How does a protein grip a surface where charged side chains, bare backbone and small greasy patches lie side by side? Polar groups that give up their water need new partners, while nonpolar ones need a close fit. This is the problem posed by our target, a SAF domain-containing protein from Nocardiopsaceae, and the binder facing it is a nanobody. Nothing here is measured: the structures are predicted, and every verdict on binding is computed from them.

The target sequence: MRVINLTPHEVRVVDEEARVIRTWPSAPRPARVEAARVPLRDLDGIPLMAERRTRAANLPEPRAGVWFIVSSVVSSAHPERGDLLVPSDLVRDGRGVVTACRSFVVVSDSVCGARPLPLASTAPG

The starting nanobody: QVQLQESGGGLVQAGGSLRLSCAASGSILSLYRVTWYRQAPGKQREWVATMLPSGTTDYASSVEGRFTLSRDNAKNTVYLQMNSLKPEDTAVYYCNLSRGPDLYWGQGTQVTVSS

This is the structural model for those sequences.
Amino acid sequence: MRVINLTPHEVRVVDEEARVIRTWPSAPRPARVEAARVPLRDLDGIPLMAERRTRAANLPEPRAGVWFIVSSVVSSAHPERGDLLVPSDLVRDGRGVVTACRSFVVVSDSVCGARPLPLASTAPG
Amino acid sequence: QVQLQESGGGLVQAGGSLRLSCAASGSILSLYRVTWYRQAPGKQREWVATMLPSGTTDYASSVEGRFTLSRDNAKNTVYLQMNSLKPEDTAVYYCNLSRGPDLYWGQGTQVTVSS
């Protein structure tokens, strides 16, 4: 399996002791959501802008055996993709700057909203 | 090995309808995200619609309200019903099955909408 980091920053995964498990450098053309902003009427002197978000630029088509690391905004713009990893459980320094993550989130095909799980082994006898 | 066969394309006049089929063999189709893409000549392939294993569907804004996905588990087939067709819908339509990094493509079926 191959992992390609399409975020604009190095992705660093650490364990609970903050030791680096893996690092992926940013690819040359990070994926990004294109947005256009159109002015609207102001709200009591505060400019309001309509934002029209399109599909991500620079997001390659799915490739067999490849995971792509992307931002949550890119992942959300592409509900058809099951091959996207979003850095999660972020680690921040004292100034609030993200320096690492502890996990990836993948949109699961089998998890759609909240659903009750049946009790397993309700009668263990 | 999973194999996909698209069918149902053809020539139709604007305002008409077509139903595309994506039949799978070698695995159970309902375990996968089933996605239709299309590619017009000289353009990049674009996303059209996706059905999740749960049956939840989502559509590109350009086709929402006109195209409908459905699934027949007994035939292991997903359908794309295309109504109110426009010349800009002209493209080769591709079916894709995916689950994580595992994916399979069909060969495509041509849809041509004349004005």

Residues are numbered sequentially along each chain, not by an antibody scheme. In the starting model, the binder's CDR1 and CDR2 loops lie against target residues 80 to 82 and Asp109, while CDR3 covers residues 62 to 67 and Met1. In the framework, Arg45 forms a salt bridge with the target's Glu61, and Trp47 rests on its Arg55 and Glu80. Each mutant is made from, and compared with, the best design so far, which we call the reference.

The binder's Arg33, in CDR1, lies against the target's Arg81 and Gly82 and forms a salt bridge with Asp109. After the R33W mutation, does predicted binding go down? No, it stays about level, and the reference is unchanged. The pose shifts: tryptophan hydrogen-bonds to the backbone of the target's Pro79 and covers residues 80 to 82, while the binder's Leu52 meets Asp109. These contacts may make up for the lost salt bridge.

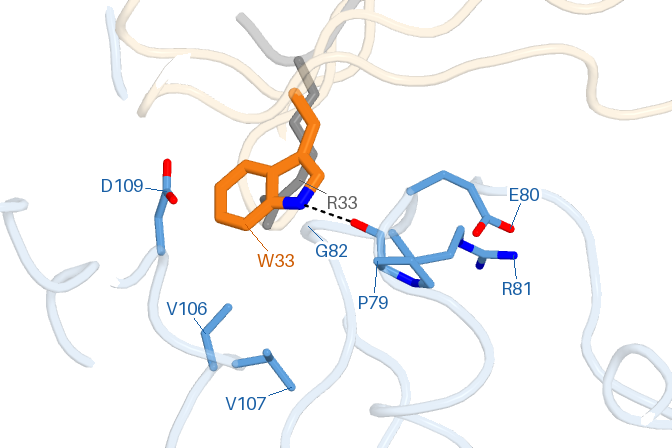
R33W beside target residues 79 to 82 and Asp109, with the old side chain in gray, the new one in orange and the target in blue. Only one of the repeated predictions is pictured each time, with dashes for its possible hydrogen bonds; the text counts only contacts that most of the models share.

Gly100, in the binder's CDR3, only grazes the target's Trp67, Gly82 and Asp83. Is G100D good or bad for predicted binding? Very bad. The mutant cannot be placed on the target with confidence. There may be no room for a side chain here, and a carboxylate near Asp83 could add repulsion.

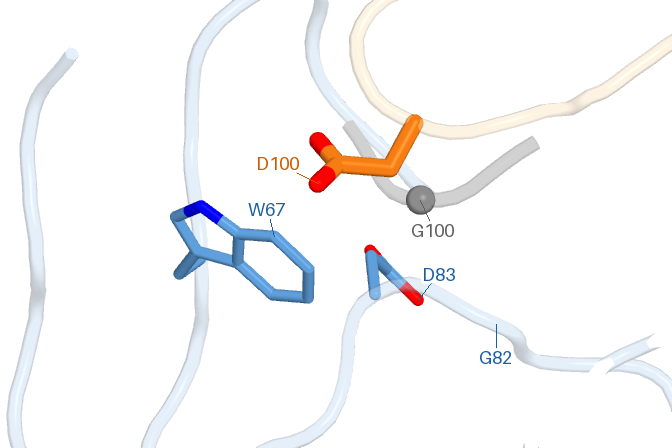
G100D laid onto the earlier design's pose, near the target's Trp67, Gly82 and Asp83.

Further along CDR3, the binder's Leu103 rests on the target's Pro62, Arg63 and Ala64. Is the nanobody predicted to bind worse than the reference after L103I? No, it is predicted to bind better, and this mutant becomes the reference. Isoleucine touches the same three residues, so the contacts alone do not explain the gain. Branching closer to the backbone may steady the loop or fit this strand more snugly.

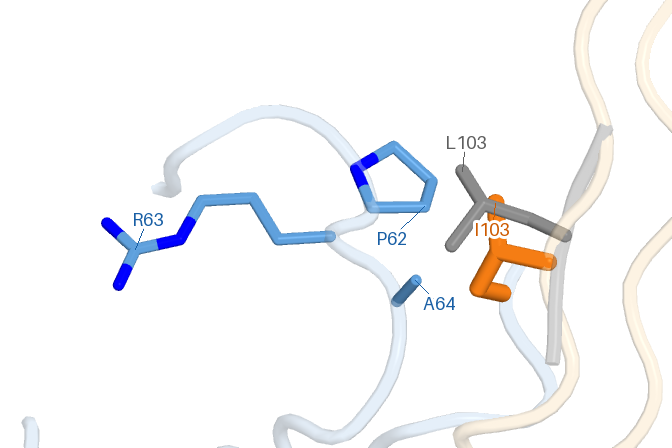
L103I against the target's Pro62, Arg63 and Ala64.

Return to the binder's Gly100, lightly touching the target's Trp67, Gly82 and Asp83. Does predicted binding fall with G100H? Yes, steeply, and no reliable pose emerges. Histidine is mostly neutral, so charge alone is unlikely to explain both results here. Crowding, or a backbone shape that needs glycine, would fit both.

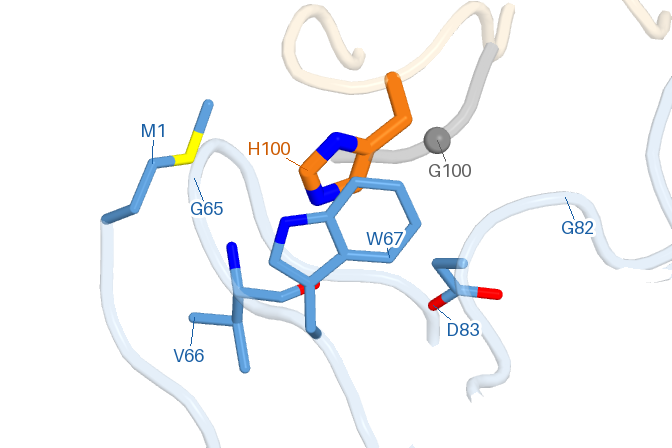
G100H with the target's Met1, residues 65 to 67, Gly82 and Asp83.

The binder's next residue, Pro101, nestles against the target's Met1, Gly65 and Trp67, with a backbone-to-backbone hydrogen bond to Gly65. Does P101G help or harm modelled binding? It harms it greatly, leaving no trustworthy pose. Glycine removes a nonpolar ring and creates two flexible residues in a row, so the loop probably loses both packing and shape.

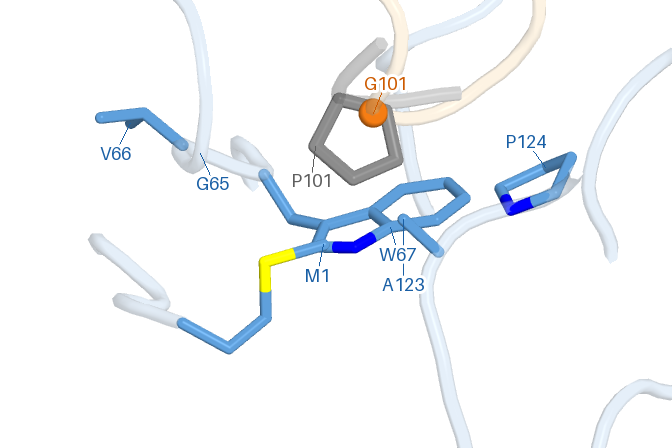
P101G near the target's Met1, Gly65, Val66 and Trp67.

In CDR2, the binder's Thr50 sits against the target's Glu80. Should we expect a weaker binder after T50I? Yes, the prediction is far worse, and the complex has no dependable arrangement. Isoleucine trades a hydroxyl for extra hydrocarbon, which may crowd the glutamate or cut it off from water.

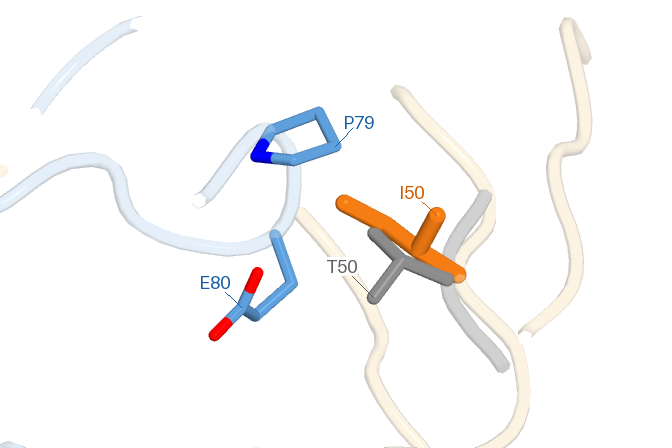
T50I beside the target's Pro79 and Glu80.

Ser54, also in the binder's CDR2, just brushes the target's Asp109 and Val111. After S54M, does computed binding drop? No, it holds about level, so the reference stays. Methionine makes no lasting contact with the target, suggesting that this position lies at the rim of the interface.

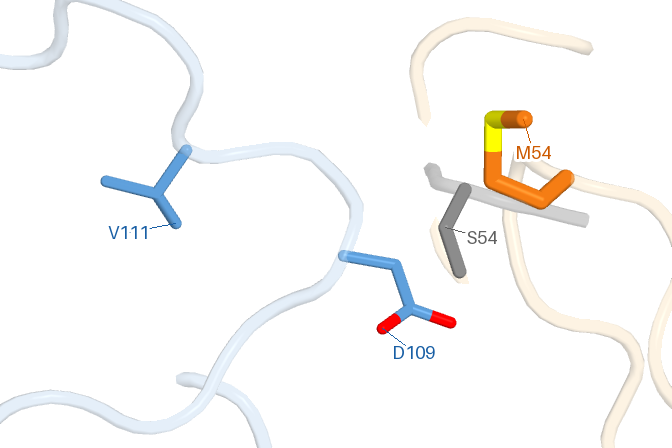
S54M near the target's Asp109 and Val111.

Is it good or bad for predicted binding to give that same lightly engaged serine a ring, with S54Y? Neither, and again the reference stays. Tyrosine does lie against the target's Ser110 and Val111, but contact at an exposed edge apparently adds little.

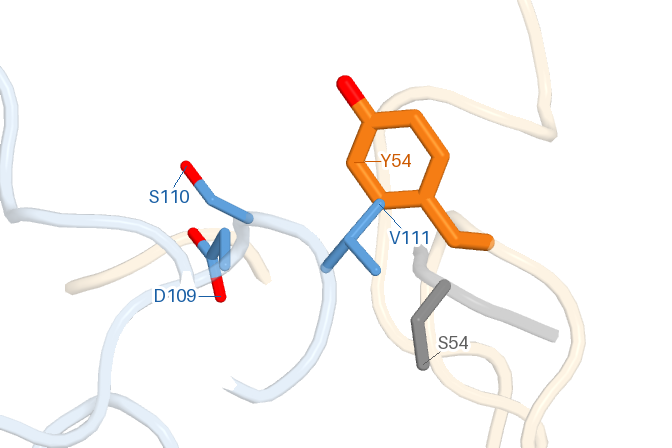
S54Y with the target's Asp109, Ser110 and Val111.

Nearby in CDR2, the binder's Leu52 hardly reaches the target's Pro79. Does L52F make a poorer predicted binder than the reference? No, a better one, and it is carried forward alongside L103I. Phenylalanine settles against the target's Pro79, Glu80 and Cys112. Aromatic rings pair well with proline, and this one probably fills space that leucine leaves open.

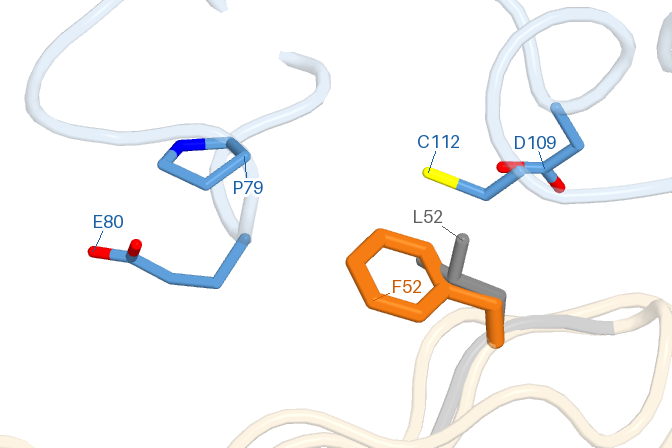
L52F, with the old binder laid onto the new pose, by the target's Pro79, Glu80, Asp109 and Cys112.

Its neighbor in the binder, Pro53, leans on the target's Asp109. With P53Y, does predicted binding go down? Yes, it does. Tyrosine keeps the contact and adds a hydrogen bond to Asp109, but the binder's Arg33 comes away from the target's Gly82. Proline may hold CDR2 in a shape worth more than the new bond.

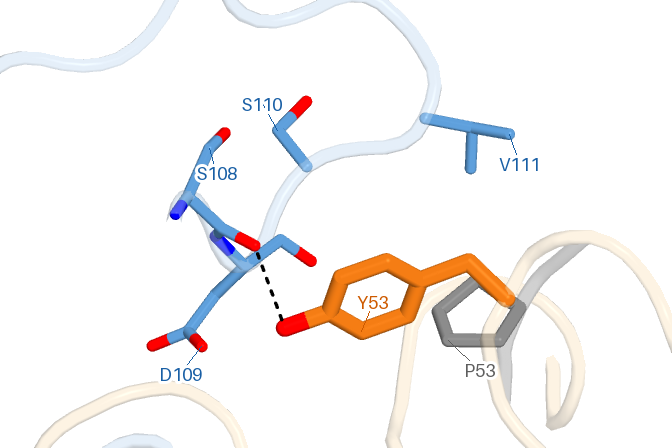
P53Y, with the old binder laid onto the new pose, beside target residues 108 to 111.

Arg99, in the binder's CDR3, has no consistent contact with the target. Is R99N good or bad for computed binding? Bad. Asparagine skims the target's Cys112, Gly113 and Ala114. Elsewhere, the binder's Trp105 gains contact with Pro62 while its Arg33 loses Gly82. These small changes offer no clear explanation, though arginine may support the loop indirectly.

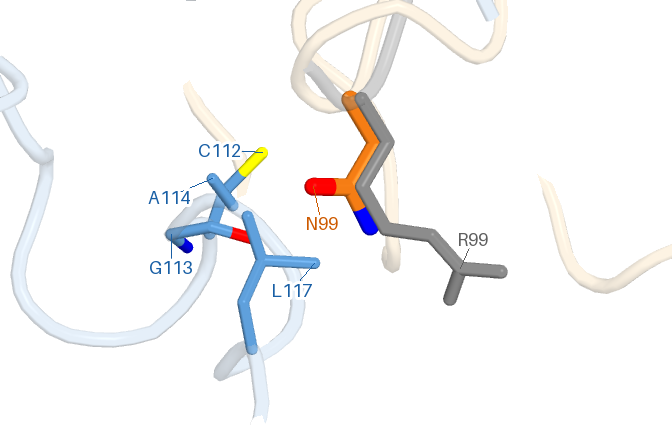
R99N near the target's Cys112, Gly113, Ala114 and Leu117.

One step back in CDR3, the binder's Ser98 also lacks a steady partner on the target. Is binding predicted to be worse after S98N? No, it is better, and the mutation joins L52F/L103I in the reference. Asparagine hydrogen-bonds to the target's Asp83 and to the backbone of Gly82. Around it, the binder's Gly100 gains a backbone bond to Gly82, Trp105 meets Pro62, and Arg33 moves its hydrogen bond from the backbone of Glu80 to that of Pro79. The amide seems to reach polar groups that serine is too short for, helping to seat the whole loop.

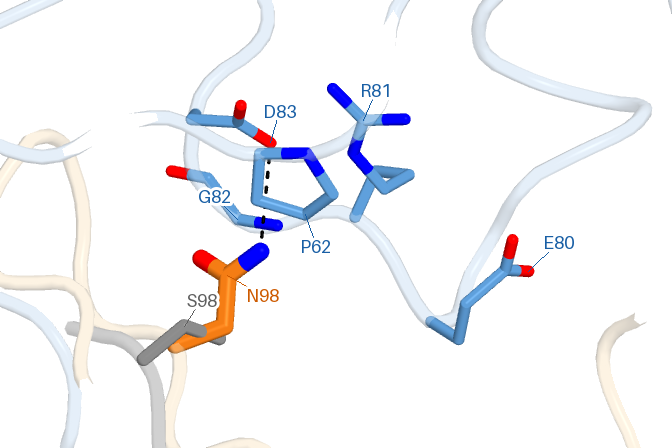
S98N with the target's Pro62 and residues 80 to 83.

The binder's Pro101 still lies on the target's Met1, Gly65 and Trp67. Does modelled binding decline after P101F? Yes, it declines. Phenylalanine keeps those contacts and the backbone bond to Gly65, and even adds Val66, so missing contacts are not the explanation. Since both a smaller and a larger residue fare worse, proline's constraint on the backbone is probably what matters.

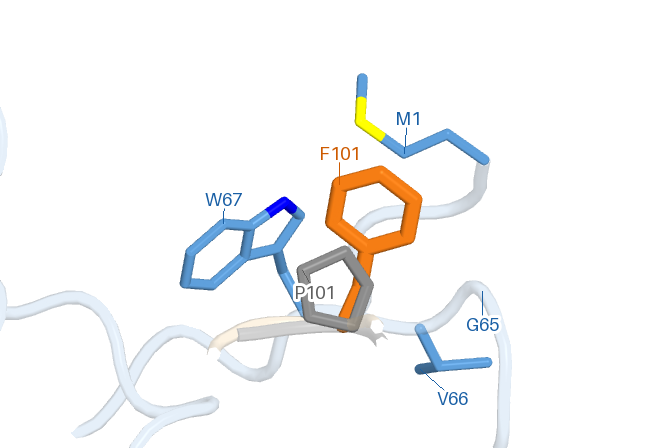
P101F against the target's Met1, Gly65, Val66 and Trp67.

The binder's Ile103 covers the target's Pro62, Arg63 and Ala64. Now that other positions have changed, is the reversal I103L good or bad for predicted binding? Very bad. Leucine misses Ala64, and although the binder's Asn98 gains packing against Gly82, it loses its bond to Asp83. The binder's Trp105 and Arg33 also lose hydrogen bonds, to the backbones of Pro62 and Val107 respectively. Isoleucine appears to position the loop for bonds well beyond its own patch.

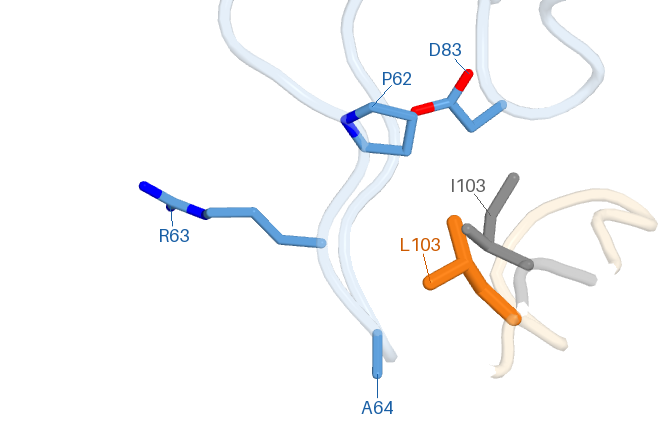
I103L with the target's Pro62, Arg63, Ala64 and Asp83.

Consider again the binder's Arg99, with no regular target partner. Is the nanobody expected to bind worse than the reference after R99I? Yes, much worse. Isoleucine only grazes the target's Leu117, and the binder's Asn98 lies against Gly82 but no longer bonds to Asp83. With both a polar and a nonpolar replacement doing harm, arginine plausibly contributes through loop shape or long-range attraction to the site's acidic residues.

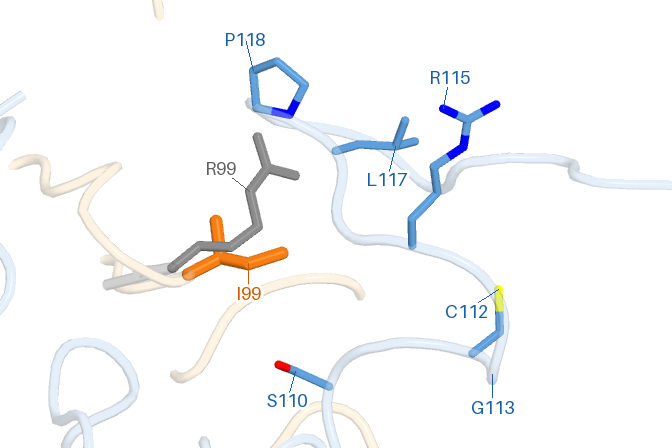
R99I near the target's Cys112, Gly113, Arg115 and Leu117.

The binder's Asn98 hydrogen-bonds to the target's Asp83 and the backbone of Gly82. After N98H, does predicted binding go down? Yes, sharply, and no convincing pose remains. Histidine can form hydrogen bonds too, but its ring is probably too bulky or wrongly angled for a spot that serine does not fill.

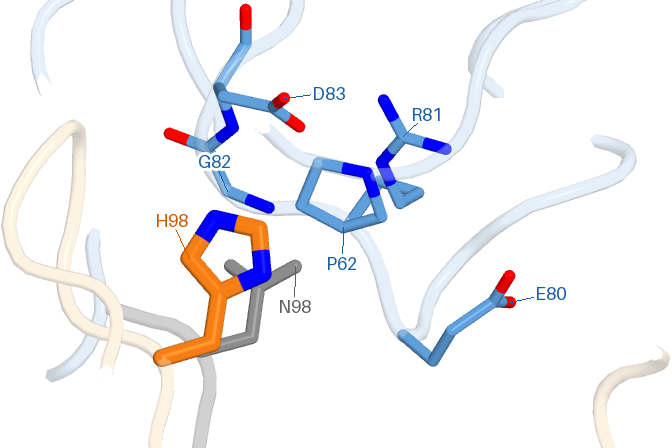
N98H with the target's Pro62 and residues 80 to 83.

The binder's Gly100 now makes a backbone-to-backbone hydrogen bond with the target's Gly82. Is G100Y good or bad for modelled binding? Very bad. Tyrosine contacts the target's Gly65, Val66, Trp67 and Asp83 and hydrogen-bonds to Trp67, but the bond to Gly82 is gone. The binder's Pro101 loses Met1 and its bond to Gly65, and Arg33 loses Gly82. As with aspartate and histidine, a side chain here seems to keep the loop from lying close.

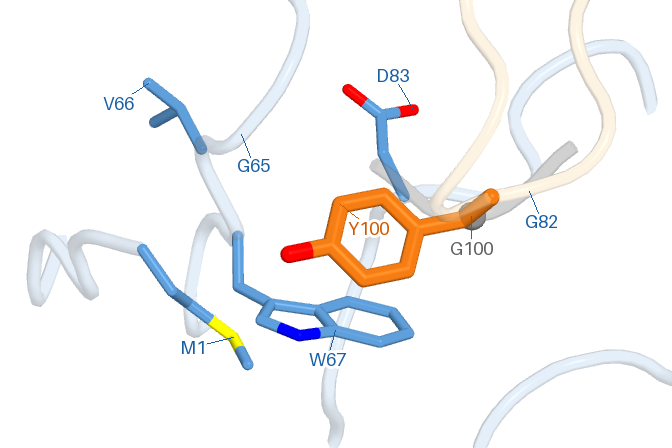
G100Y among the target's Met1, residues 65 to 67, Gly82 and Asp83.

The best design overall is therefore L52F/S98N/L103I. It is predicted to bind far better than the starting nanobody, although confidence in its modelled interface is only moderate.

Its sequence: QVQLQESGGGLVQAGGSLRLSCAASGSILSLYRVTWYRQAPGKQREWVATMFPSGTTDYASSVEGRFTLSRDNAKNTVYLQMNSLKPEDTAVYYCNLNRGPDIYWGQGTQVTVSS

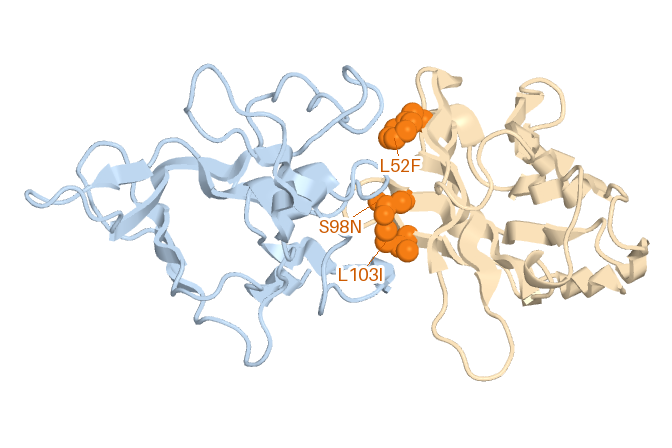
The whole final complex, with the target in pale blue, the binder in pale orange and the side chains that differ from the start as orange spheres.

So what does this target want? The predictions favor a CDR3 that lies close and keeps its shape: a compact amide at binder position 98 for the target's Gly82 and Asp83, glycine at 100, proline at 101 against Met1, Gly65 and Trp67, and isoleucine rather than leucine at 103 over residues 62 to 64. They also favor keeping Arg99, despite its lack of steady contact.

In CDR2, they favor the small, polar Thr50 beside the target's Glu80, an aromatic ring at 52 over Pro79, and proline at 53. Position 54 tolerates methionine or tyrosine without gain, and tryptophan roughly matches arginine at 33 in the starting design. The binder's Arg45, Trp47 and Trp105 also carry contacts, but their importance is untested.

The predictions argue against adding a side chain at 100, adding bulk at 50, placing a ring at 98 or replacing either interface proline. On this surface, an extra contact appears useful only if the loops stay seated against the target's backbone.